# Minibinder designs against a DksA C4-type domain

The target was a DksA C4-type domain-containing protein from Gammaproteobacteria.

Target sequence: MPRDITHKKSHHNAQGPRAMTDDELISEFTRLAERDGKTVLEVGVVTWGGAHSHSPELSWKAFRQWSRPPTNERLAAAQMKALETSRFFRVCRHCKERVNAGHMLDQEICQSCAEKELGVTF

Starting binder: YESEEEFYEEALEEFLEYLERKGIKVRVRASDEEFRRLSRRILKFLERRFPDFHEEFIELFMRRRRRQ

Co-folded model of the target and the binder:
Amino acid sequence: MPRDITHKKSHHNAQGPRAMTDDELISEFTRLAERDGKTVLEVGVVTWGGAHSHSPELSWKAFRQWSRPPTNERLAAAQMKALETSRFFRVCRHCKERVNAGHMLDQEICQSCAEKELGVTF
Amino acid sequence: YESEEEFYEEALEEFLEYLERKGIKVRVRASDEEFRRLSRRILKFLERRFPDFHEEFIELFMRRRRRQ
Repeated sequence: MPRDITHKKSHHNAQGPRAMTDDELISEFTRLAERDGKTVLEVGVVTWGGAHSHSPELSWKAFRQWSRPPTNERLAAAQMKALETSRFFRVCRHCKERVNAGHMLDQEICQSCAEKELGVTF
Repeated sequence: YESEEEFYEEALEEFLEYLERKGIKVRVRASDEEFRRLSRRILKFLERRFPDFHEEFIELFMRRRRRQ
């Protein structure tokens, strides 16, 4: 039998979407790749310049490499360092959340905060 | 144009139409007064999101405003 669900909207606890945690940013924007026999930590940066495209793309940048797969401790340290690297991630001065550098509007405010302030939706 | 705001309002309206012709729907939830007041900032935001389309649009928009 199909599930019979009646949705009741509760406005007491409705909140906007939560910002991404550091673990979520690492999961979404970092990856391990094999290049020329080495293990490379790559960091994805959001880009917006595709012709005829309104969807962003990730541009993957090499950040750290190892001749052998890194230990979990070395990997976690490199991932934390990536989060602290301003060409990859910035902290929005308005909401105080860390976001991908490509999700910034400028050096100070993220695109999500700008959308709310300007009333723009896509 | 009588004011800087009027110029940016017209440019924004035309850029939104340009984007729609490219298949991109952008909604602006604003009163007429807010739309006019915020138009320069909205246009700058859209330039960030659609830099190639914005570049193409500006060339067309400015060309239409020139006299030979």

All structures and changes in binding described here were computational predictions, and none was checked by measurement.

## The binder's loop and second helix

The first design combined p.Val26Leu and p.Phe53Tyr. The binder's loop residue Val26 had rested against target Phe122, while Phe53, in helix 3, had grazed target His52. Affinity was estimated to be far lower than that of the starting binder. No reliable pose emerged. Both side chains had grown, so crowding was one possible cause.

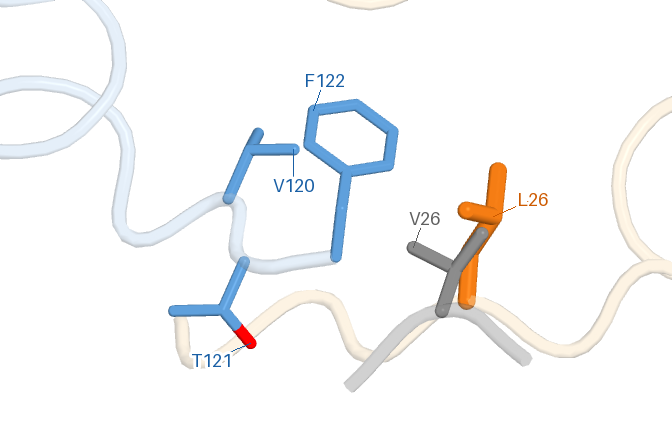
p.Val26Leu near target Val120, Thr121 and Phe122, with the old side chain in gray, the new one in orange and target residues in blue. Throughout, dashed lines are the polar contacts of just the one model drawn; a bond that most other predictions lack is treated as absent in the text.

Next came p.Leu38Met and p.Arg41Leu in helix 2. Both original residues had touched target Leu118, and Arg41 had also formed a salt bridge with target Glu117. The pair was predicted to impair binding severely, and the binder could not be placed with confidence. Leucine could not supply the charge for that bridge, which may have mattered.

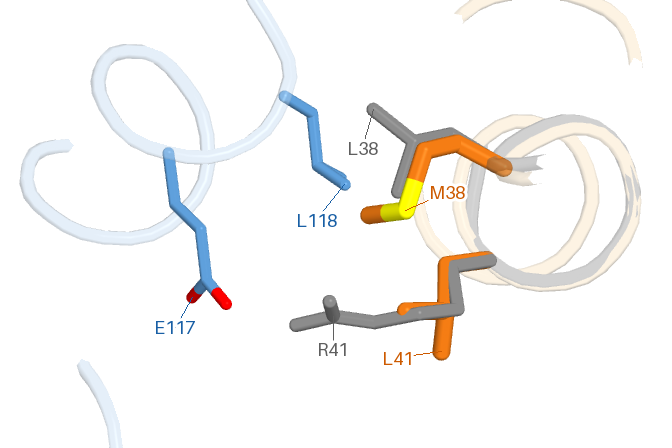
p.Arg41Leu and p.Leu38Met, laid onto the earlier pose, near target Glu117 and Leu118.

The substitutions p.Val26Tyr and p.Arg49Val changed two neighbors of target Phe122. Arg49, in helix 2, had also lain against target Trp48, hydrogen-bonded to Gln111 and formed a salt bridge with Glu115. This variant was expected to bind much worse, and its pose was uncertain. Valine lacked arginine's reach and polar tip, though the bulky tyrosine could also have contributed.

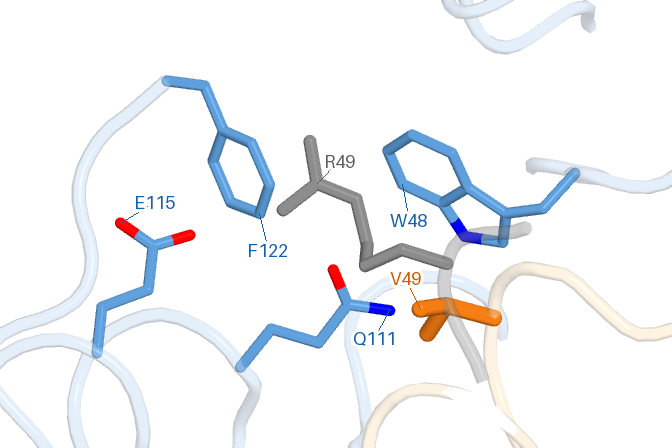
p.Arg49Val, laid onto the earlier pose, near target Trp48, Gln111, Glu115 and Phe122.

Another design paired p.Leu38Arg, at a contact with target Leu118, with p.Arg40Lys, at a helix 2 position with no steady target contact. Introducing them gave a predicted improvement in binding, and both were carried forward. Arg38 still lay against Leu118 and added a hydrogen bond to its backbone, while Lys40 stayed clear and binder Phe45 lost touch with target Ala114. Arginine's greasy stem and hydrogen-donating tip plausibly suited this spot, although it was not tested alone.

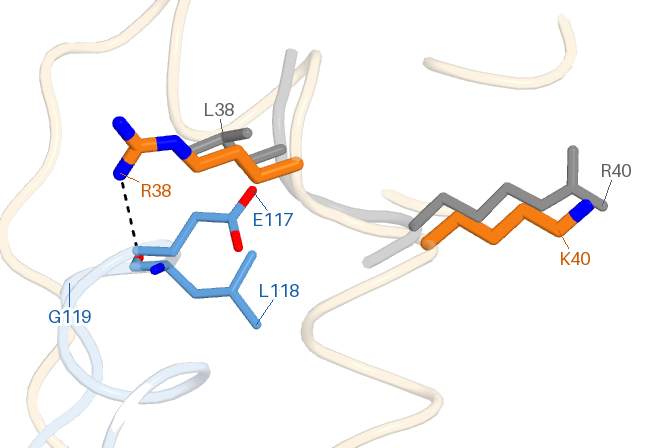
p.Leu38Arg and p.Arg40Lys, with target Glu117, Leu118 and Gly119.

## Around the target's tail and Trp48 loop

On that background came p.Arg27Gln and p.Leu46Arg. Loop residue Arg27 had paired backbone to backbone with target Thr121, and Leu46, in helix 2, had leaned on target Phe122. Estimated affinity fell far below that of the best design so far, with no dependable pose. Glutamine could still offer the same backbone, so a charge forced into the nonpolar patch around Phe122 seemed the likelier problem.

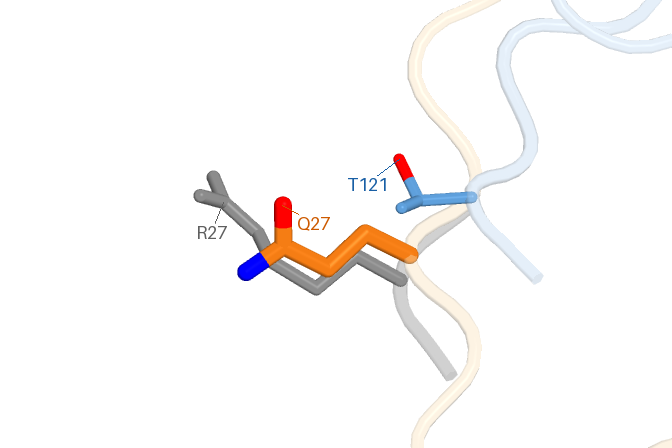
p.Arg27Gln beside target Thr121.

The next design carried p.Arg29Asn, p.Arg49Val and p.Phe50Ile. Loop residue Arg29 had shared a backbone hydrogen bond with target Gly119, Arg49 had engaged target Trp48, Gln111, Glu115 and Phe122, and Phe50, just past helix 2, had touched Phe122. The set impaired predicted binding. In a shifted pose, Asn29 kept the backbone bond, Val49 touched only Phe122, and Ile50 had no steady partner. Binder Pro51 left target Trp48 and Gly49, and binder Arg41 traded target Glu117 for Asp106. New contacts elsewhere apparently did not offset the losses around position 49.

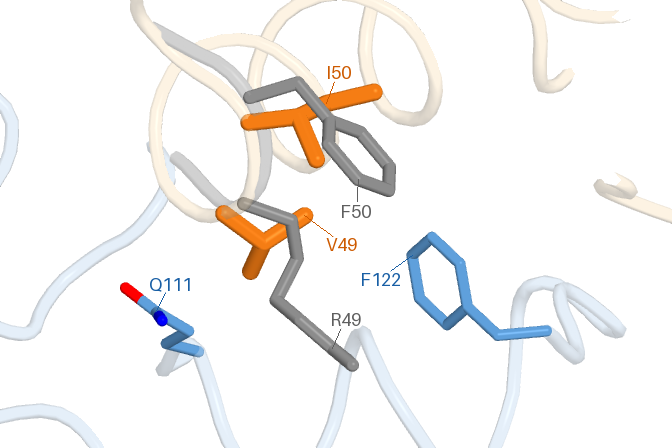
p.Arg49Val and p.Phe50Ile near target Gln111 and Phe122, with the old binder laid onto the new pose.

The pair p.Arg49Leu and p.Phe53Leu replaced the arginine bridging to target Glu115 and a phenylalanine that had brushed target Ser53. The model had this variant binding much worse and found no convincing pose. Leucine offered nothing polar to target Gln111 or Glu115, making position 49 the stronger suspect.

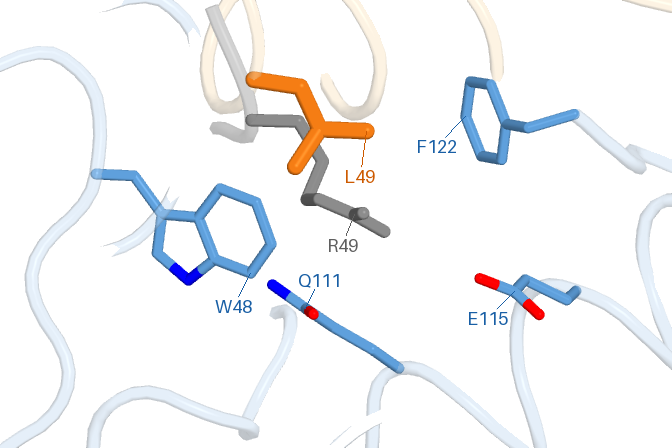
p.Arg49Leu near target Trp48, Gln111, Glu115 and Phe122.

Then came p.Arg29Tyr, p.Arg38Met and p.Asp52Leu. The old residues had hydrogen-bonded to the target backbone at Gly119, Leu118 and Gly50, respectively, with Asp52 reaching from helix 3. The result was a computed decline in binding. Tyr29 kept its backbone bond and touched target Thr121, but Met38 and Leu52 made only nonpolar contact, with target Leu118 and Gly49. The lost side-chain hydrogen bonds probably explained the decline.

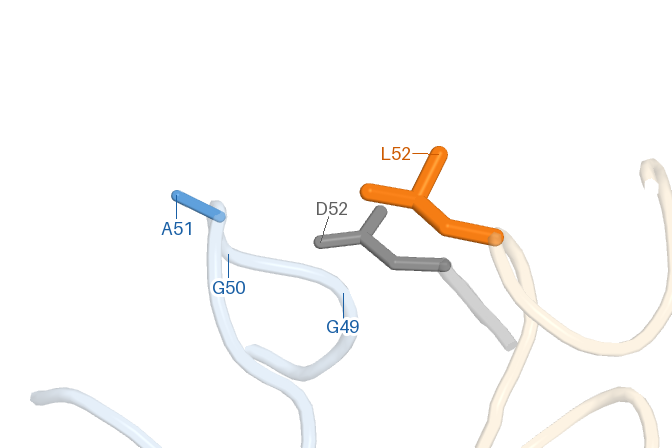
p.Asp52Leu near target Gly49, Gly50 and Ala51.

With p.Arg38Ser and p.Arg49Asp, the design changed the arginines that had reached target Leu118 and Glu115. Its affinity was estimated to be far below that of the best design so far, and its placement was unresolved. Serine was probably too short to cover Leu118, and aspartate may have been repelled by Glu115.

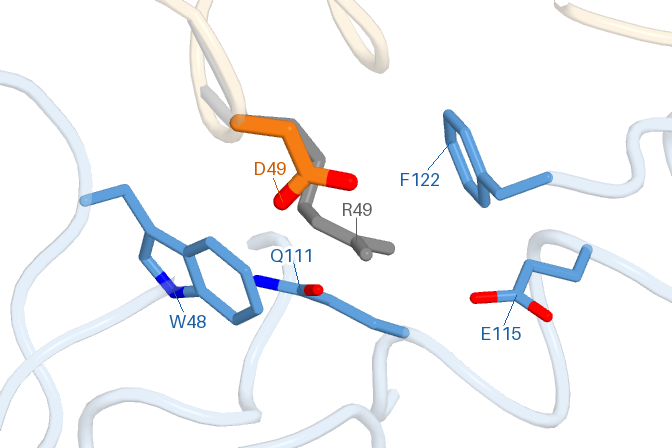
p.Arg49Asp, laid onto the earlier pose, near target Trp48, Gln111, Glu115 and Phe122.

The following design joined p.Val26Ile to p.Arg49Leu, both at residues that had flanked target Phe122. They were predicted to weaken binding greatly, leaving no trustworthy pose. Leu49 had now fared badly with different partners, which pointed toward the loss of arginine's polar contacts without clearing Ile26.

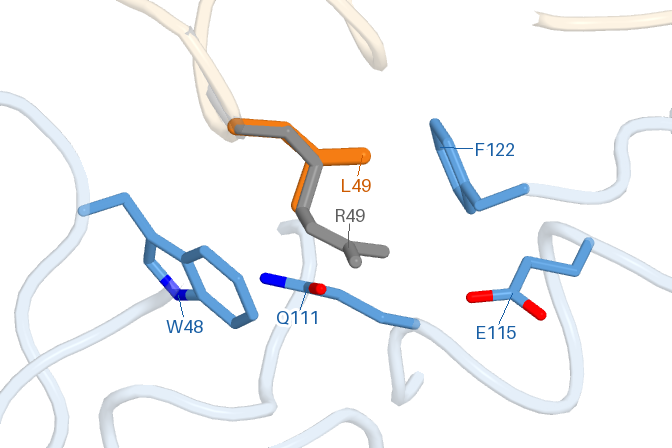
p.Arg49Leu, laid onto the earlier pose, near target Trp48, Gln111, Glu115 and Phe122.

## Backbone contacts and neighboring side chains

The substitutions p.Arg27Thr, p.Arg48Lys and p.Asp52Asn came together. Their predecessors had hydrogen-bonded to the target backbone at Thr121, Met104 and Gly50, respectively, and Arg48, in helix 2, had also touched target Leu105. This variant was modelled as binding better and became the best design so far. Thr27 preserved the backbone pairing, Lys48 kept only the Leu105 contact, and Asn52 bonded to the backbones of target Gly49 and Gly50. Binder Phe45 regained target Ala114 and lost Val120. An amide that could both donate and accept hydrogen bonds may have suited the glycine loop, though its share of the gain was unknown.

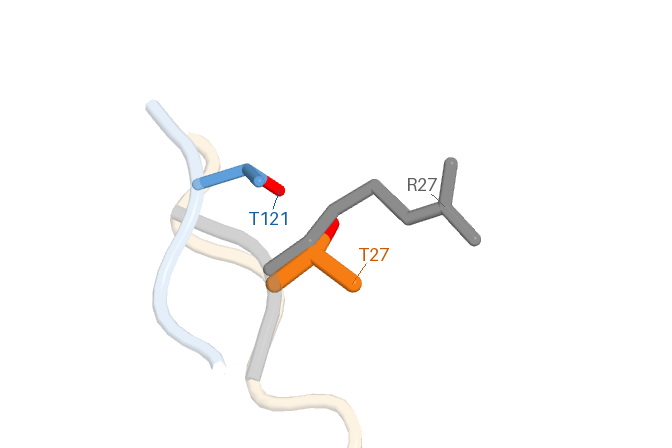
p.Arg27Thr beside target Thr121.

In the binder's loop, p.Val26Trp and p.Val28Asn replaced a contact with target Phe122 and a valine that had skimmed target Leu118, Gly119 and Val120. A steep decline in binding was predicted, with no credible pose. Tryptophan's bulk or asparagine's polarity could have disturbed the loop's pairing with the target's tail.

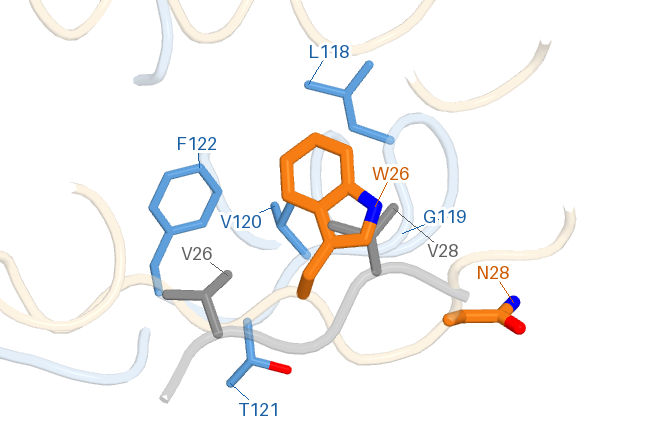
p.Val26Trp and p.Val28Asn along target Leu118 through Phe122.

Next were p.Ile42Val and p.Pro51Val. Ile42, in helix 2, had sat against target Leu118 and Val120, and Pro51, in helix 3, against target Trp48 and Gly49. Estimated affinity was lower than that of the best design so far. The pose shifted, and Val42 kept its partners while Val51 only grazed its own. Proline's rigid ring may have fitted the tryptophan better, although the shorter side chain at 42 could also have loosened the fit.

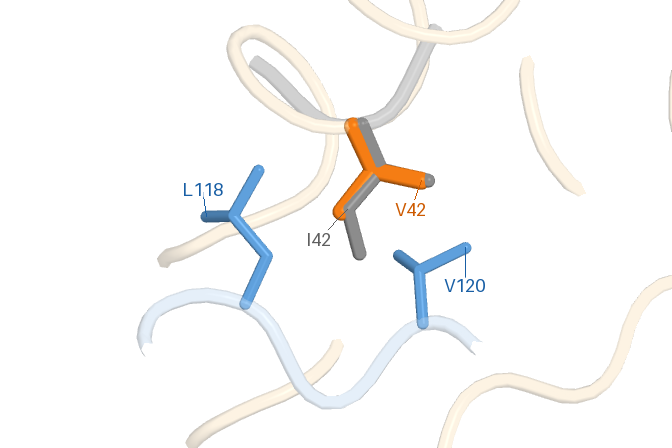
p.Ile42Val near target Leu118 and Val120.

The pair p.Lys25Val and p.Val26Phe altered a loop lysine in faint contact with target Thr121 and Phe122, and the valine resting on Phe122. It sharply impaired computed binding. Val25 brushed only Phe122, Phe26 touched target Val120 as well as Phe122, and binder Phe45 lost target Ala114. These contacts did not explain so large a drop, but it matched the other designs that enlarged position 26.

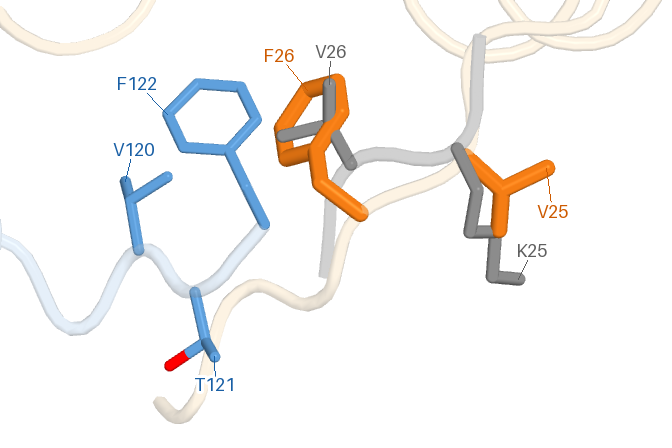
p.Val26Phe and p.Lys25Val near target Val120, Thr121 and Phe122.

Another design combined p.Leu46Phe, p.Pro51Ser and p.Phe53Ala. Leu46 had touched target Phe122, Pro51 had met target Trp48 and Gly49, and Phe53 had grazed target His54. The variant was expected to bind worse. Phe46 added target Val120, and binder Lys48 reached target Trp48 and the Met104 backbone, but Ser51 hardly met its partners and Ala53 had none. Weaker contact after replacing Pro51 was again a plausible cause.

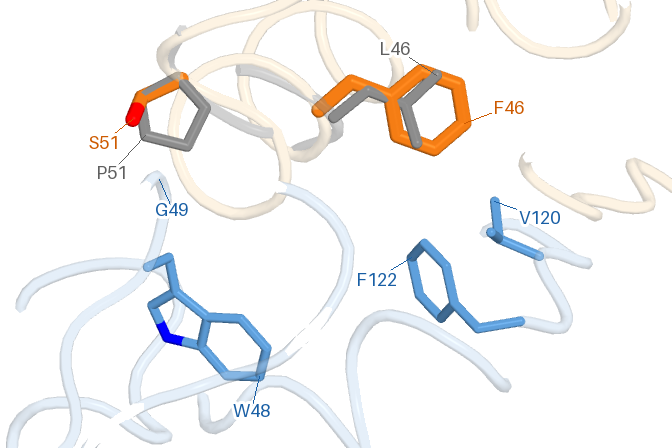
p.Leu46Phe and p.Pro51Ser near target Trp48, Gly49, Val120 and Phe122, with the old binder laid onto the new pose.

## The middle and end of helix 2

The set p.Phe45Glu, p.Arg49Met and p.Asn52Gln followed. Phe45 had nestled among target Leu105, Gln111, Ala114, Glu115, Leu118 and Phe122, Arg49 had bridged to Glu115, and Asn52 had bonded to target Gly49 and Gly50. Introducing these gave a large predicted decline, and the pose could not be established. Burying a negative charge near Glu115 while removing its positive partner was probably costly.

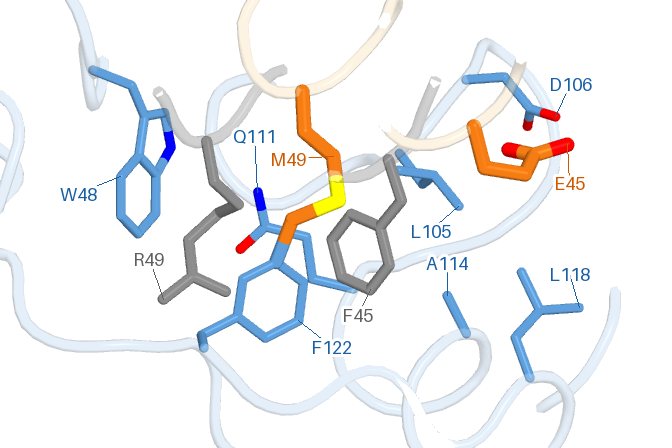
p.Phe45Glu and p.Arg49Met among target Trp48, Leu105, Asp106, Gln111, Ala114, Leu118 and Phe122.

Then p.Arg29Asp and p.Phe45Leu changed the backbone partner of target Gly119 and the ring in the pocket between target Leu105 and Phe122. Affinity was estimated to be higher than that of the best design so far, and both were kept. Asp29 retained the backbone bond. Leu45 gave up target Ala114 and Leu118, gained Val120 and held the other pocket contacts, while binder Lys44 formed a salt bridge with target Asp106. The smaller hydrophobe may have let the helix settle closer, though Asp29 could have contributed too.

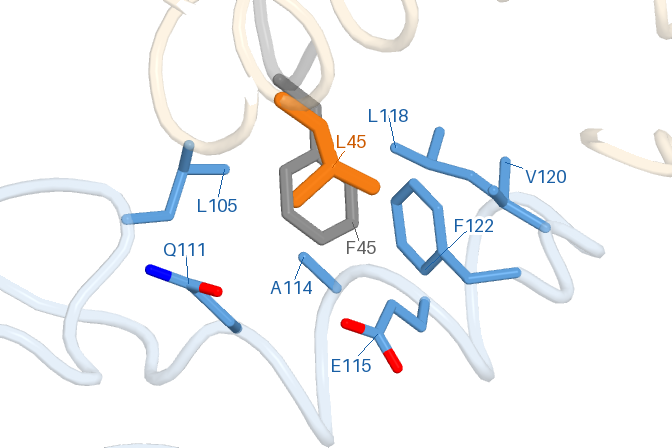
p.Phe45Leu among target Leu105, Gln111, Ala114, Glu115, Leu118, Val120 and Phe122.

The next design carried p.Ala30Val, p.Lys48Ala and p.Phe53Leu. Loop residue Ala30 had lacked a steady partner, Lys48 by then only brushed the target around Trp48, Leu105 and Gln111, and Phe53 had grazed target His54. The set did not appreciably move predicted binding and was not kept. The new side chains touched the target only lightly, suggesting peripheral positions. Added contacts from binder Arg38 to the target Glu117 backbone and from Leu45 to target Ala114 brought no evident net gain.

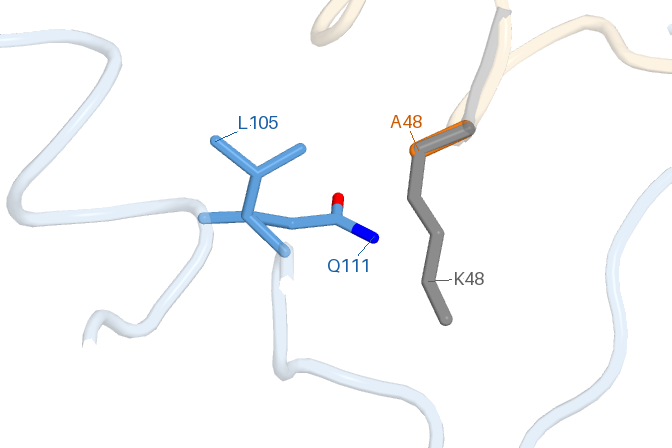
p.Lys48Ala near target Leu105 and Gln111, with the old binder laid onto the new pose.

The pair p.Glu47Asp and p.Lys48Ala changed a helix 2 glutamate with no steady target contact and the same lightly engaged lysine. The variant was modelled as binding about the same and was not carried forward. Asp47 stayed clear, and Ala48 skimmed target Trp48, Leu105 and Gln111. A long side chain at 48 therefore seemed dispensable in this background.

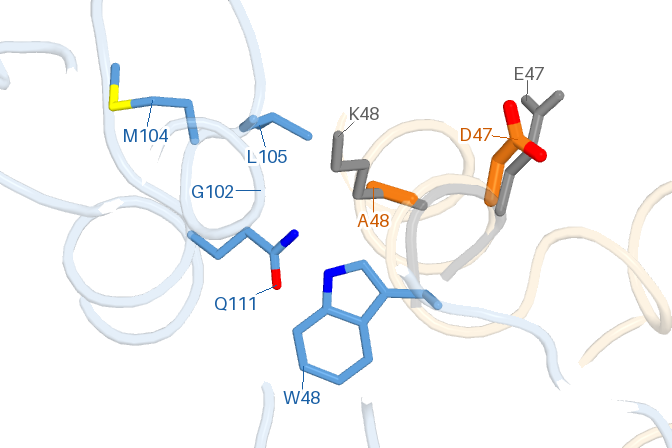
p.Lys48Ala and p.Glu47Asp, with target Trp48, Gly102, Met104, Leu105 and Gln111.

## What the target wanted

The best design overall carried p.Arg27Thr, p.Arg29Asp, p.Leu38Arg, p.Arg40Lys, p.Phe45Leu, p.Arg48Lys and p.Asp52Asn. It was predicted to bind far better than the starting binder, with a confidently modelled interface.

Final binder: YESEEEFYEEALEEFLEYLERKGIKVTVDASDEEFRRRSKRILKLLEKRFPNFHEEFIELFMRRRRRQ

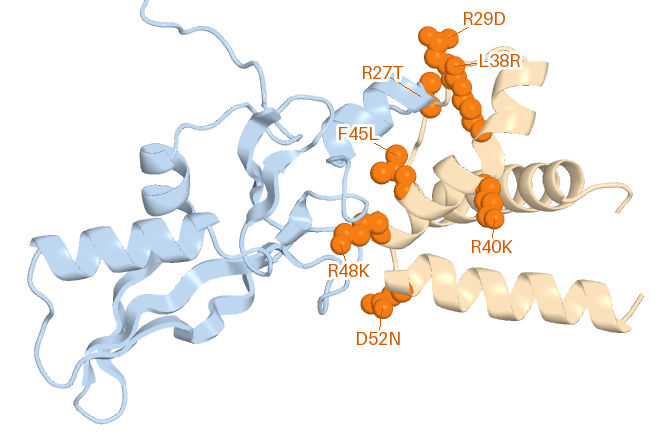
The final complex, with the target in pale blue, the binder in pale orange and side chains that differ from the start as orange spheres.

The predictions favored a nonpolar core against target Leu105, Leu118, Val120 and Phe122, built from binder Val26, Ile42, Leu45, Leu46 and Phe50, with Pro51 against target Trp48. Binder positions 27 and 29 paired with the target's tail through their backbones and accepted different side chains, while 48 and 53 appeared permissive.

Around that core, the predictions favored polar side chains with specific target partners: Arg49 for Gln111 and Glu115, Arg41 for Glu117, Lys44 for Asp106, Arg38 for the Leu118 backbone and Asn52 for the Gly49 backbone. Because substitutions always came in groups, each preference remained an inference. The predictions argued most consistently against replacing Arg49 or enlarging Val26, and also against replacing Pro51 or placing a charge at binder position 45 or 46.